# Designing a minibinder against 2,4-dihydroxyhept-2-ene-1,7-dioic acid aldolase

A histidine on a helix, set among phenylalanines, lysines and arginines, marks the site addressed here. The target is 2,4-dihydroxyhept-2-ene-1,7-dioic acid aldolase from Pseudomonadota, or possibly one domain of it, and the binder is a helical protein of 93 residues. All structures and effects on binding described below are computed predictions, not measurements.

Target sequence: MTTQTLTATSIANIRTEKARGYLIQLCKHFAHKIDATFADNKGRIAFGAGVCELNAEDENILIAQVSTANETQLTTLEDVVERHLKRFALKEELSVQWVRD

Starting binder: GILSKKEIFSIIEKRLKELGIELNKEILKKELEDENNDVLEDIEENEDFIFGIVFESIVYKDDADFFLGGPKTERYEKASKEIVEEIVKIANQ

The two are predicted to dock like this:
Amino acid sequence: MTTQTLTATSIANIRTEKARGYLIQLCKHFAHKIDATFADNKGRIAFGAGVCELNAEDENILIAQVSTANETQLTTLEDVVERHLKRFALKEELSVQWVRD
Amino acid sequence: GILSKKEIFSIIEKRLKELGIELNKEILKKELEDENNDVLEDIEENEDFIFGIVFESIVYKDDADFFLGGPKTERYEKASKEIVEEIVKIANQ
């Protein structure tokens, strides 16, 4: 349980027909070592530096939101999430564009 | 042809052992039991998910490699891709 204030936020809307699949793969990967869960079409990964929230309610869009205490940590978490997504996407090139507040 | 969960388990176990990569058998068994046989009959459509099953069954001993990537993660990724390719070939025979 963290008491950090997570004021740096970034969102990526990723067009893919495999949104739910990637959400599950991401959550299962990190669940080996940290608190990462999914239910229905939503997922949450509690990194030490922040949190990643995933939404695949639209089957053609994976929404990834990362939140951290500062922009340096935000850049790191964006990269971690993006690298893992692109690794799982064997048959397509994902376009991941992060939009910060 | 159709591949059973037992056949897929055996292929993954054999290839990871040959490559000297440590397998977590409990994770592999659980991941394969979470998938139904229809996913395994559509291997070409589900290659990404089968890759994930193999990749996640590998034991990571270095947390930095696990979270950030590195030479071991690249080796594990390559091995997982080769195993999925072998599963596809066997399924198409």

The histidine is the target's H29. Its neighbours include K28, F30, H32 and K33, while another stretch of the target contributes R83, H84, R87, F88, L90 and K91. Each round makes substitutions in the running best binder and is compared with it.

## Round 1: E44Q

E44, in the binder's fourth helix, only grazes the target's K91. Replacing it with glutamine is predicted to be neutral, and the starting design stays. Q44 makes no lasting contact, so the charge here probably contributes little.

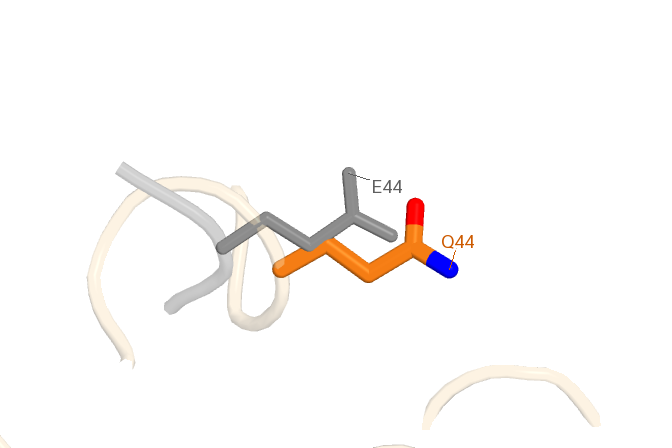
E44Q with no target residue near enough to draw, in close-up colours of gray for the old side chain, orange for the new and blue for any target residues. Throughout, dashed lines are the polar contacts of just the one model drawn; the description keeps to bonds found in a majority of the models.

## Round 2: F49L

F49, further along that helix, has no steady partner on the target. The leucine variant ranks about the same and is not kept. L49 just brushes the target's Q25, and in this setting neither side chain seems to add much.

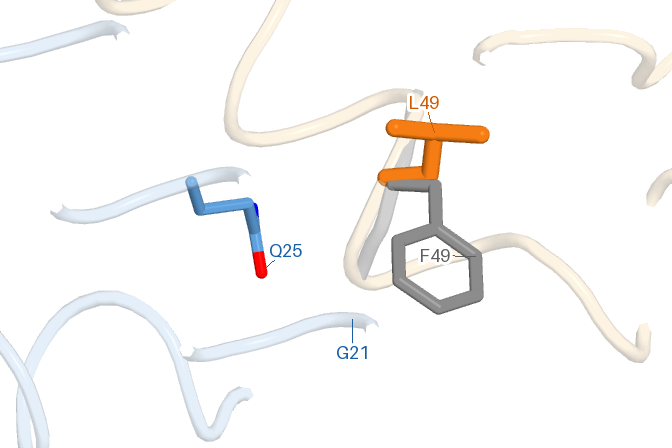
F49L beside target residues G21 and Q25.

## Round 3: K81V

K81, in the binder's sixth helix, rests against the target's L90. Valine is predicted to be harmless but no improvement, so the lysine stays. The shorter V81 hardly reaches L90, while binder F49 picks up packing on target K18. The lysine's contact appears dispensable.

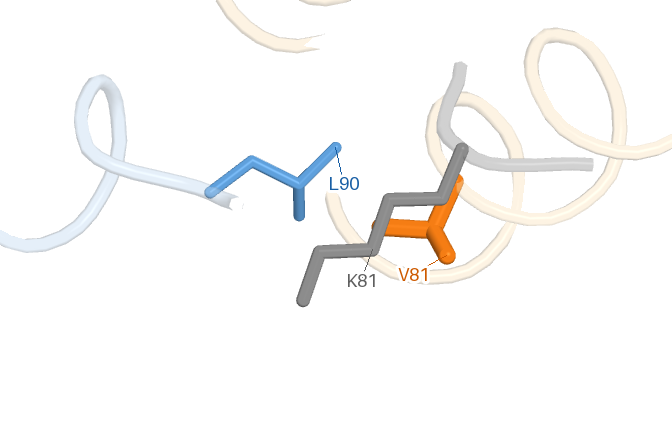
K81V beside target residue L90.

## Round 4: L68G

L68 lies in a binder loop and hydrogen-bonds through the backbone with the target's R83. Glycine is predicted to boost binding, and this variant becomes the running best.

The bond to R83 survives. Binder F66 gains a backbone hydrogen bond with target H29, although binder F67 no longer packs on target K33. Glycine allows backbone angles that other residues disfavor, which may help the neighbouring phenylalanines settle.

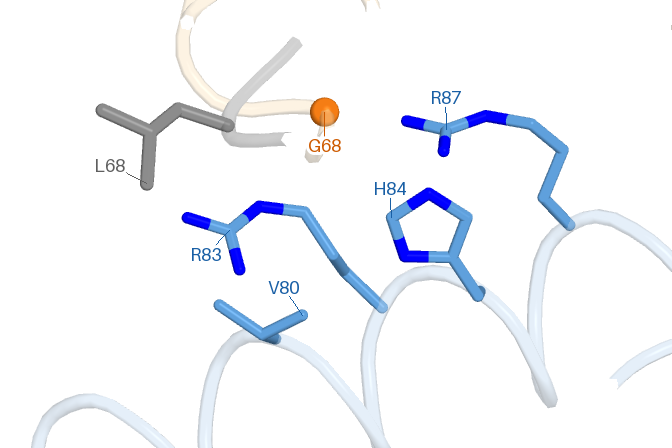
L68G with target residues V80, R83, H84 and R87.

## Round 5: E31D/E56T

E31, in the binder's second helix, forms a salt bridge with target K28. E56, in the fourth, hydrogen-bonds to target H29 and H32 and packs on H29. The double variant is expected to be a much stronger binder, and both substitutions are carried forward.

D31 keeps the salt bridge. T56 hydrogen-bonds to H29, packs on both histidines and makes a backbone hydrogen bond with H32. Binder Y60 now packs on H29, and binder G68 adds a backbone bond with target R87. Shorter side chains may let the surfaces sit closer, with threonine offering both a hydroxyl and a methyl group to the rings. The gain cannot be assigned to either substitution alone.

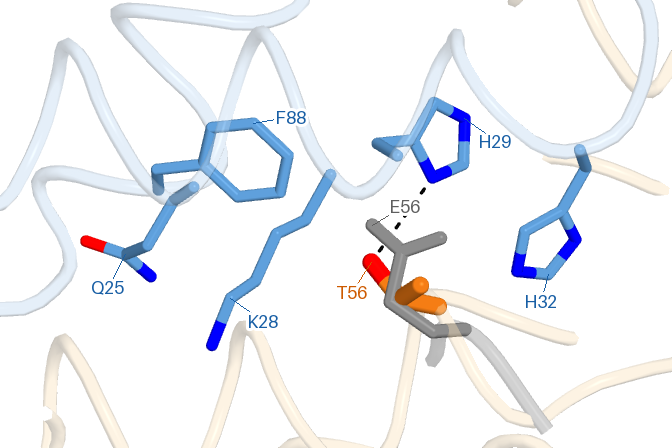
E56T with target residues Q25, K28, H29, H32 and F88.

## Round 6: G68A/E74L

Binder G68 makes backbone hydrogen bonds with target R83 and R87, while E74, in the sixth helix, has no regular target contact. Together the substitutions are predicted to be severely deleterious, and both are dropped.

The variant cannot be placed on the target with confidence. Alanine could restrict the loop, or losing the glutamate could disturb the helix, but there are no reliable contacts to decide between them.

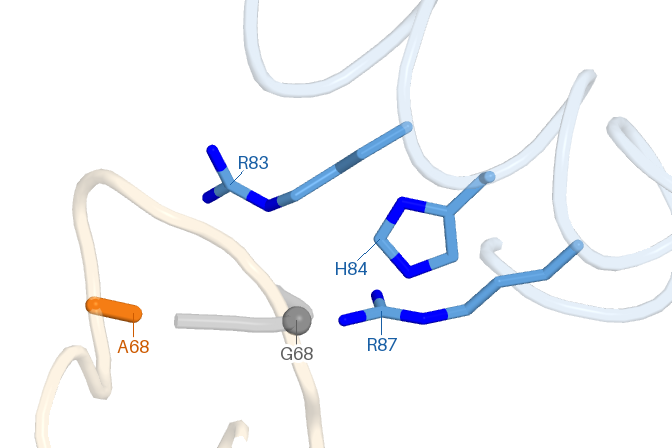
G68A, laid onto the earlier design's pose, with target residues R83, H84 and R87.

## Round 7: D31M

Binder D31 pairs with the positive charge of target K28. Methionine is predicted to diminish binding, so the aspartate remains.

M31 packs on target H32 instead. K28 loses its salt bridge with binder D34 as well and gains one with binder E35, while binder Y60 shifts from target H29 to H32 and K33. Nonpolar packing seems a poor exchange for a carboxylate beside this basic patch.

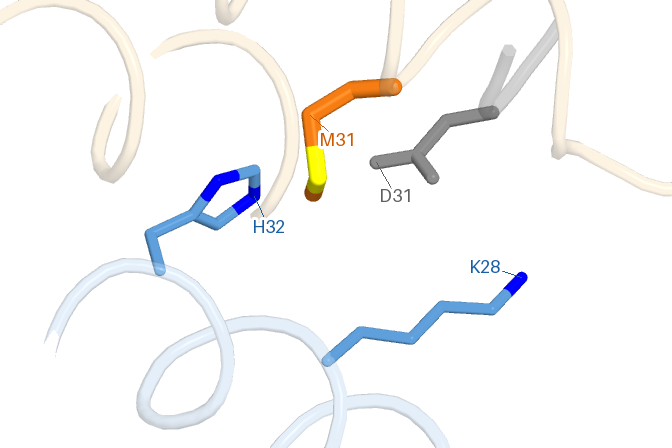
D31M with target residues K28 and H32.

## Round 8: F55L/Y60L

Both aromatic residues belong to the binder's fourth helix and pack on target H29, and Y60 also has a backbone hydrogen bond with target K33. The double leucine variant ranks far lower and is discarded.

L55 only skims target R87 and F88, and L60 keeps just the backbone bond. Binder T56 loses its hydrogen bond and packing with H29, and binder F67 leaves target I34. Uncovering the histidine is a likely cause, though the share of each substitution is unknown.

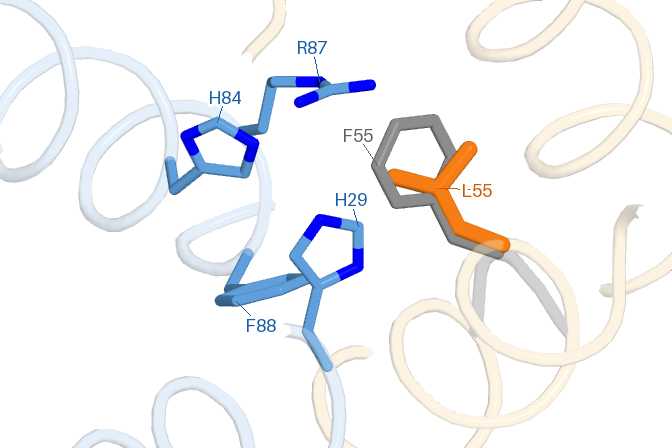
F55L with target residues H29, H84, R87 and F88.

## Round 9: F66Q

F66, in the binder's fifth helix, nestles among target H29, F30, H32 and K33 and makes a backbone hydrogen bond with H84. With glutamine there, the design is expected to be a far weaker binder, and the running best stands.

Q66 retains only a glancing contact with K33, and binder Y60 loses its hold on H29 and K33. New contacts elsewhere, including binder F67 on target V80, do not compensate. A flexible amide probably cannot replace a flat, nonpolar ring among these aromatic side chains.

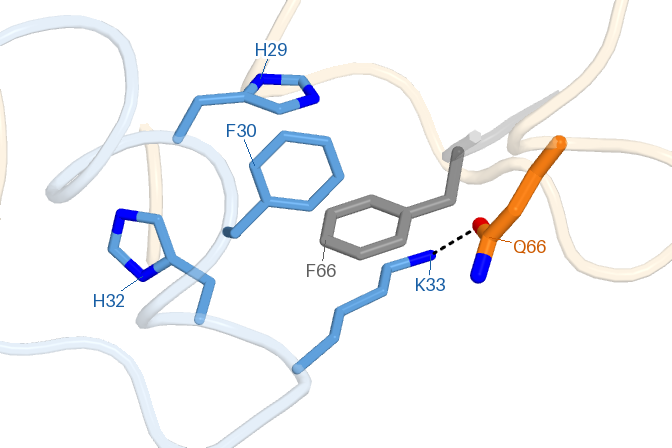
F66Q with target residues H29, F30, H32 and K33.

## Round 10: F66D

Aspartate now replaces the same phenylalanine, whose ring lies against target H29, F30, H32 and K33. The substitution is predicted to be very harmful and is not retained.

Despite its opposite charge, D66 scarcely meets K33, and binder Y60 loses the same contacts as in round 9. The pocket appears to need filling more than it needs a partner for the lysine.

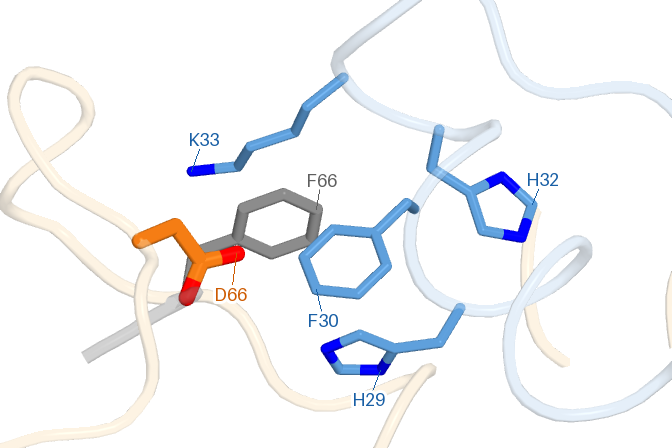
F66D with target residues H29, F30, H32 and K33.

## Round 11: F49L

This substitution returns in a changed binder, where F49 now packs on target K18, G21, Y22 and Q25. It is predicted to be beneficial and joins the running best.

L49 again only brushes Q25. Binder D31 gains a hydrogen bond to target H32, binder Y60 moves from target H29 to H32 and K33, and binder G68 loses its bond with target R87. The contacts give no clear explanation. Perhaps the ring, idle in round 2, had come close enough to constrain the fit.

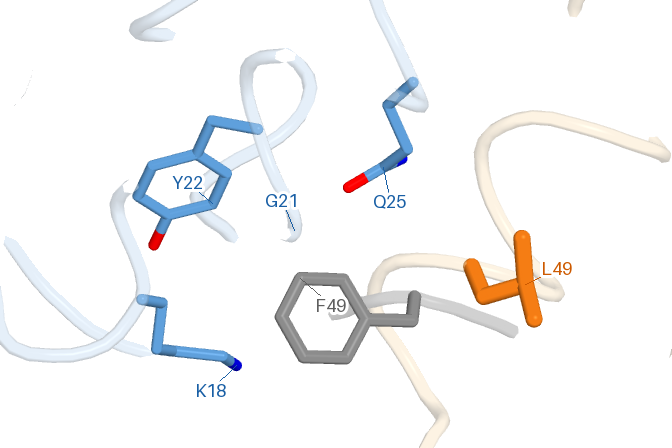
F49L with target residues K18, G21, Y22 and Q25.

## Round 12: F55W/F67Y

Binder F55 packs on target H29 and R87. F67, in the fifth helix, lies against target F30, I34 and F47 and has a backbone hydrogen bond with R83. Enlarging both is predicted to diminish binding, and neither change is kept.

W55 additionally reaches target F88, but Y67 loses I34. Binder T56 no longer hydrogen-bonds to H29, and binder D31 exchanges its bond to target H32 for a salt bridge with K28. The tryptophan may crowd the histidine, or the tyrosine hydroxyl may suit its nonpolar surroundings poorly.

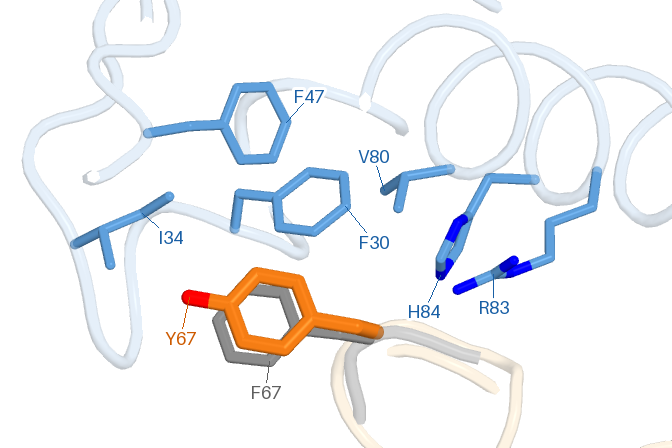
F67Y with target residues F30, I34, F47, V80, R83 and H84.

## Round 13: E35Q/D48Y

E35, in a binder loop, forms a salt bridge with target K28. D48, in the fourth helix, forms one with target K18, packs on L90, hydrogen-bonds to the L90 backbone and has a backbone bond with Q25. The variant ranks lower, so both acidic residues stay.

Q35 has no persistent contact. Y48 packs on target K18, G21, Y22 and L90 and keeps the Q25 bond, while binder E45 takes over the salt bridge with K18. The added packing apparently fails to repay the lost polar contacts, although either substitution could be responsible.

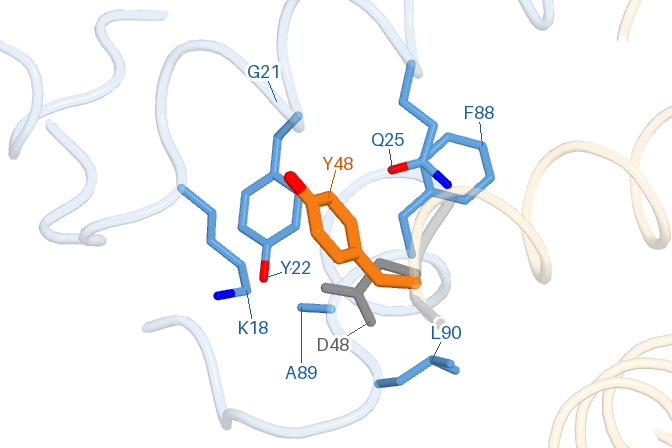
D48Y with target residues K18, G21, Y22, Q25, F88, A89 and L90.

## Round 14: F66N

Binder F66 still packs on target H29, F30, H32 and K33, here with backbone hydrogen bonds to H29 and H84. Asparagine is predicted to be strongly deleterious and is set aside.

N66 makes only faint contact with F30 and K33, and binder D31 and Y60 both lose target H32. As with glutamine and aspartate, a smaller polar group seems to leave the pocket unfilled and unsettle nearby contacts.

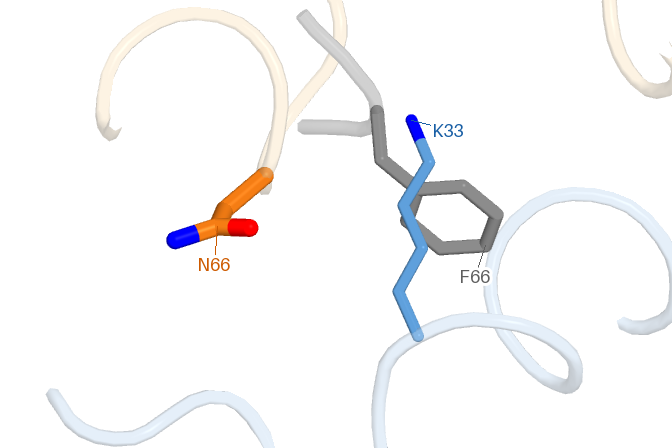
F66N with target residue K33, the old binder laid onto the new pose.

## Round 15: T56Q

Binder T56 hydrogen-bonds to target H29 and packs on H29 and H32. Glutamine is predicted to diminish binding sharply, and threonine is retained.

Q56 makes the same contacts, and the loss of the salt bridge between binder E47 and target K91 hardly explains so large a drop. Glutamine is about as long as the original glutamate, so this result and round 5 together suggest that a compact side chain fits better against the histidines.

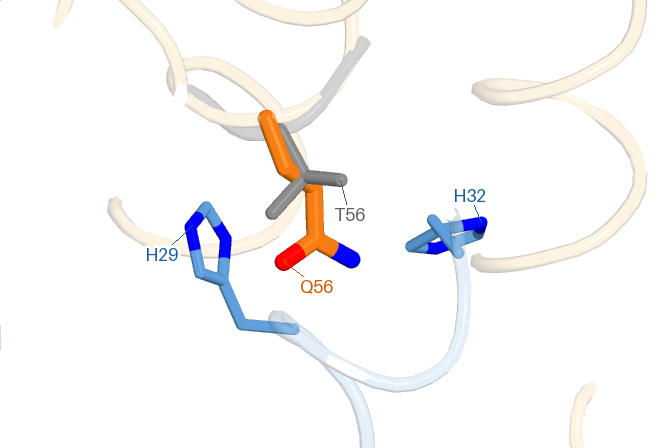
T56Q with target residues H29 and H32.

## Round 16: F66R

Arginine takes the place of the binder ring that sits among target H29, F30, H32 and K33. This variant ranks far lower, leaving the running best unchanged.

R66 keeps the backbone bond with target H84 and packs on K33, but it loses the aromatic neighbours and brings its positive charge close to the lysine's. Repulsion may add to the cost. Since neutral and acidic replacements also fare badly, the missing ring is the likelier common cause.

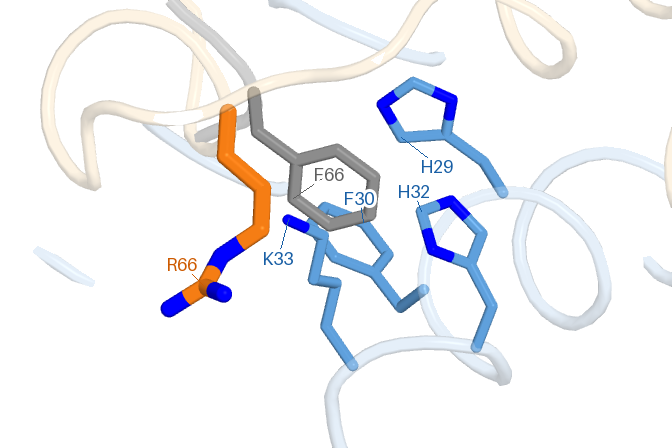
F66R with target residues H29, F30, H32 and K33.

## Round 17: G52R

G52, in the binder's fourth helix, comes only marginally into contact with target Q25 and F88. Arginine is predicted to be helpful, and the variant takes over as the running best.

R52 hydrogen-bonds to Q25 and packs on Q25, H29 and F88, while backbone bonds from binder D48 to target Q25 and from binder E44 to target K91 disappear. The long side chain probably fills space that glycine leaves empty. Its partners are an amide and aromatic rings, which can suit arginine even within a basic site.

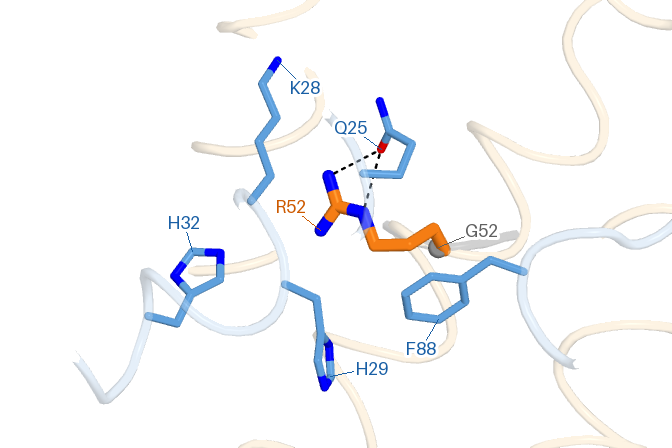
G52R with target residues Q25, K28, H29, H32 and F88.

## Round 18: E44I

Binder E44 sits at the fringe of the interface, just within reach of target K91. The isoleucine variant is expected to be a much weaker binder and is not carried forward.

No dependable pose emerges, and so slight an original contact does not explain the result. Glutamine was tolerated in round 1, albeit in an earlier design, so a branched, nonpolar side chain may disturb the binder's own helix.

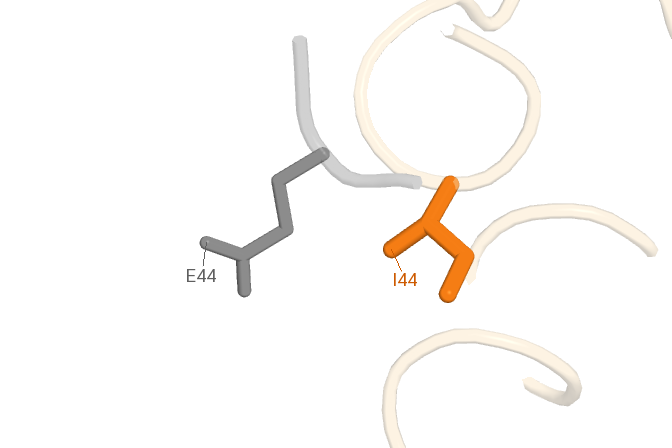
E44I, laid onto the earlier design's pose, with no target residue near enough to draw.

## Round 19: T56H/G68L

Binder T56 packs on target H29 and H32 and hydrogen-bonds to H29, while G68 now only grazes target R83, H84 and R87. The pair is predicted to be highly deleterious, and both are rejected.

The modelled complex is too uncertain to yield contacts. Added bulk at both positions would fit the earlier preference for small residues, but the two effects cannot be separated.

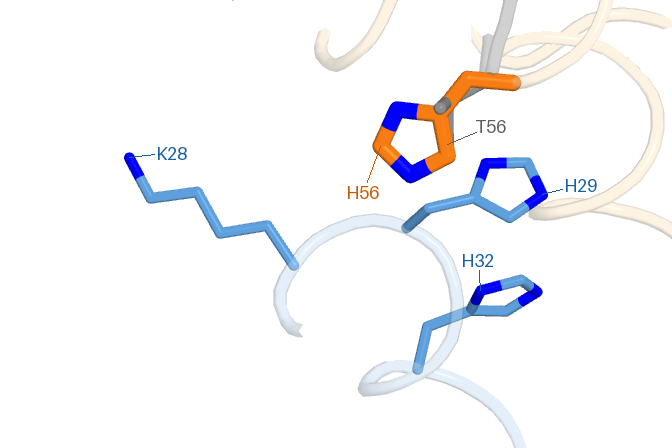
T56H, laid beside target residues K28, H29 and H32.

## The final design

The best design overall is that of round 17, which carries E31D/F49L/G52R/E56T/L68G. It ranks far higher than the starting binder, and its interface is predicted with confidence.

Final binder: GILSKKEIFSIIEKRLKELGIELNKEILKKDLEDENNDVLEDIEENEDLIFRIVFTSIVYKDDADFFGGGPKTERYEKASKEIVEEIVKIANQ

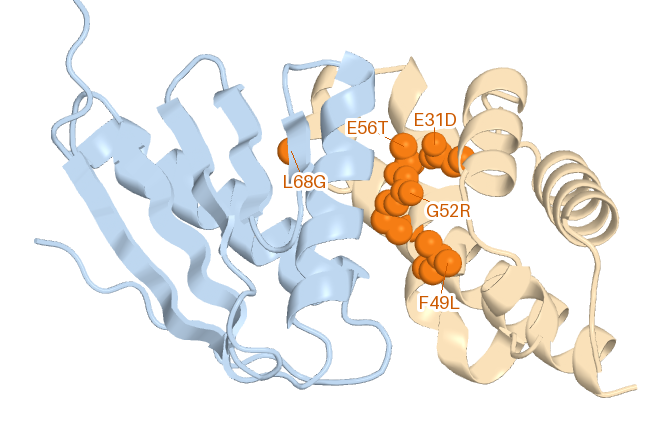
The final complex, with the target in pale blue, the binder in pale orange and the side chains that differ from the start as orange spheres.

## What this target wants from a binder

The predictions favor close, largely aromatic packing around the target's H29. The clearest requirement is phenylalanine at binder position 66, against target H29, F30, H32 and K33, where every polar or charged replacement tried is predicted to be very harmful. Compact threonine is favored at 56, beside the histidines, and arginine at 52, reaching target Q25 and F88. Binder F55, Y60 and F67 look best left alone, though they were only changed in pairs. Binder F51 packs on target R87, F88 and L90 but is untested.

Around this core, the predictions favor acidic binder residues facing the target's basic surface. The evidence is most direct for D31, near target K28 and H32, and comes from a paired change for E35 and D48, opposite target K28 and K18. Binder E47, D63 and E77 make further, untested salt bridges with target K91, K33 and R87. Glycine suits the binder loop at 68, and leucine suits 49 once the earlier substitutions are in place.

The changes to avoid, on these predictions, are removing the ring at binder position 66, lengthening the side chain at 56, trading carboxylates for nonpolar bulk, and placing isoleucine at 44, even though that position hardly meets the target.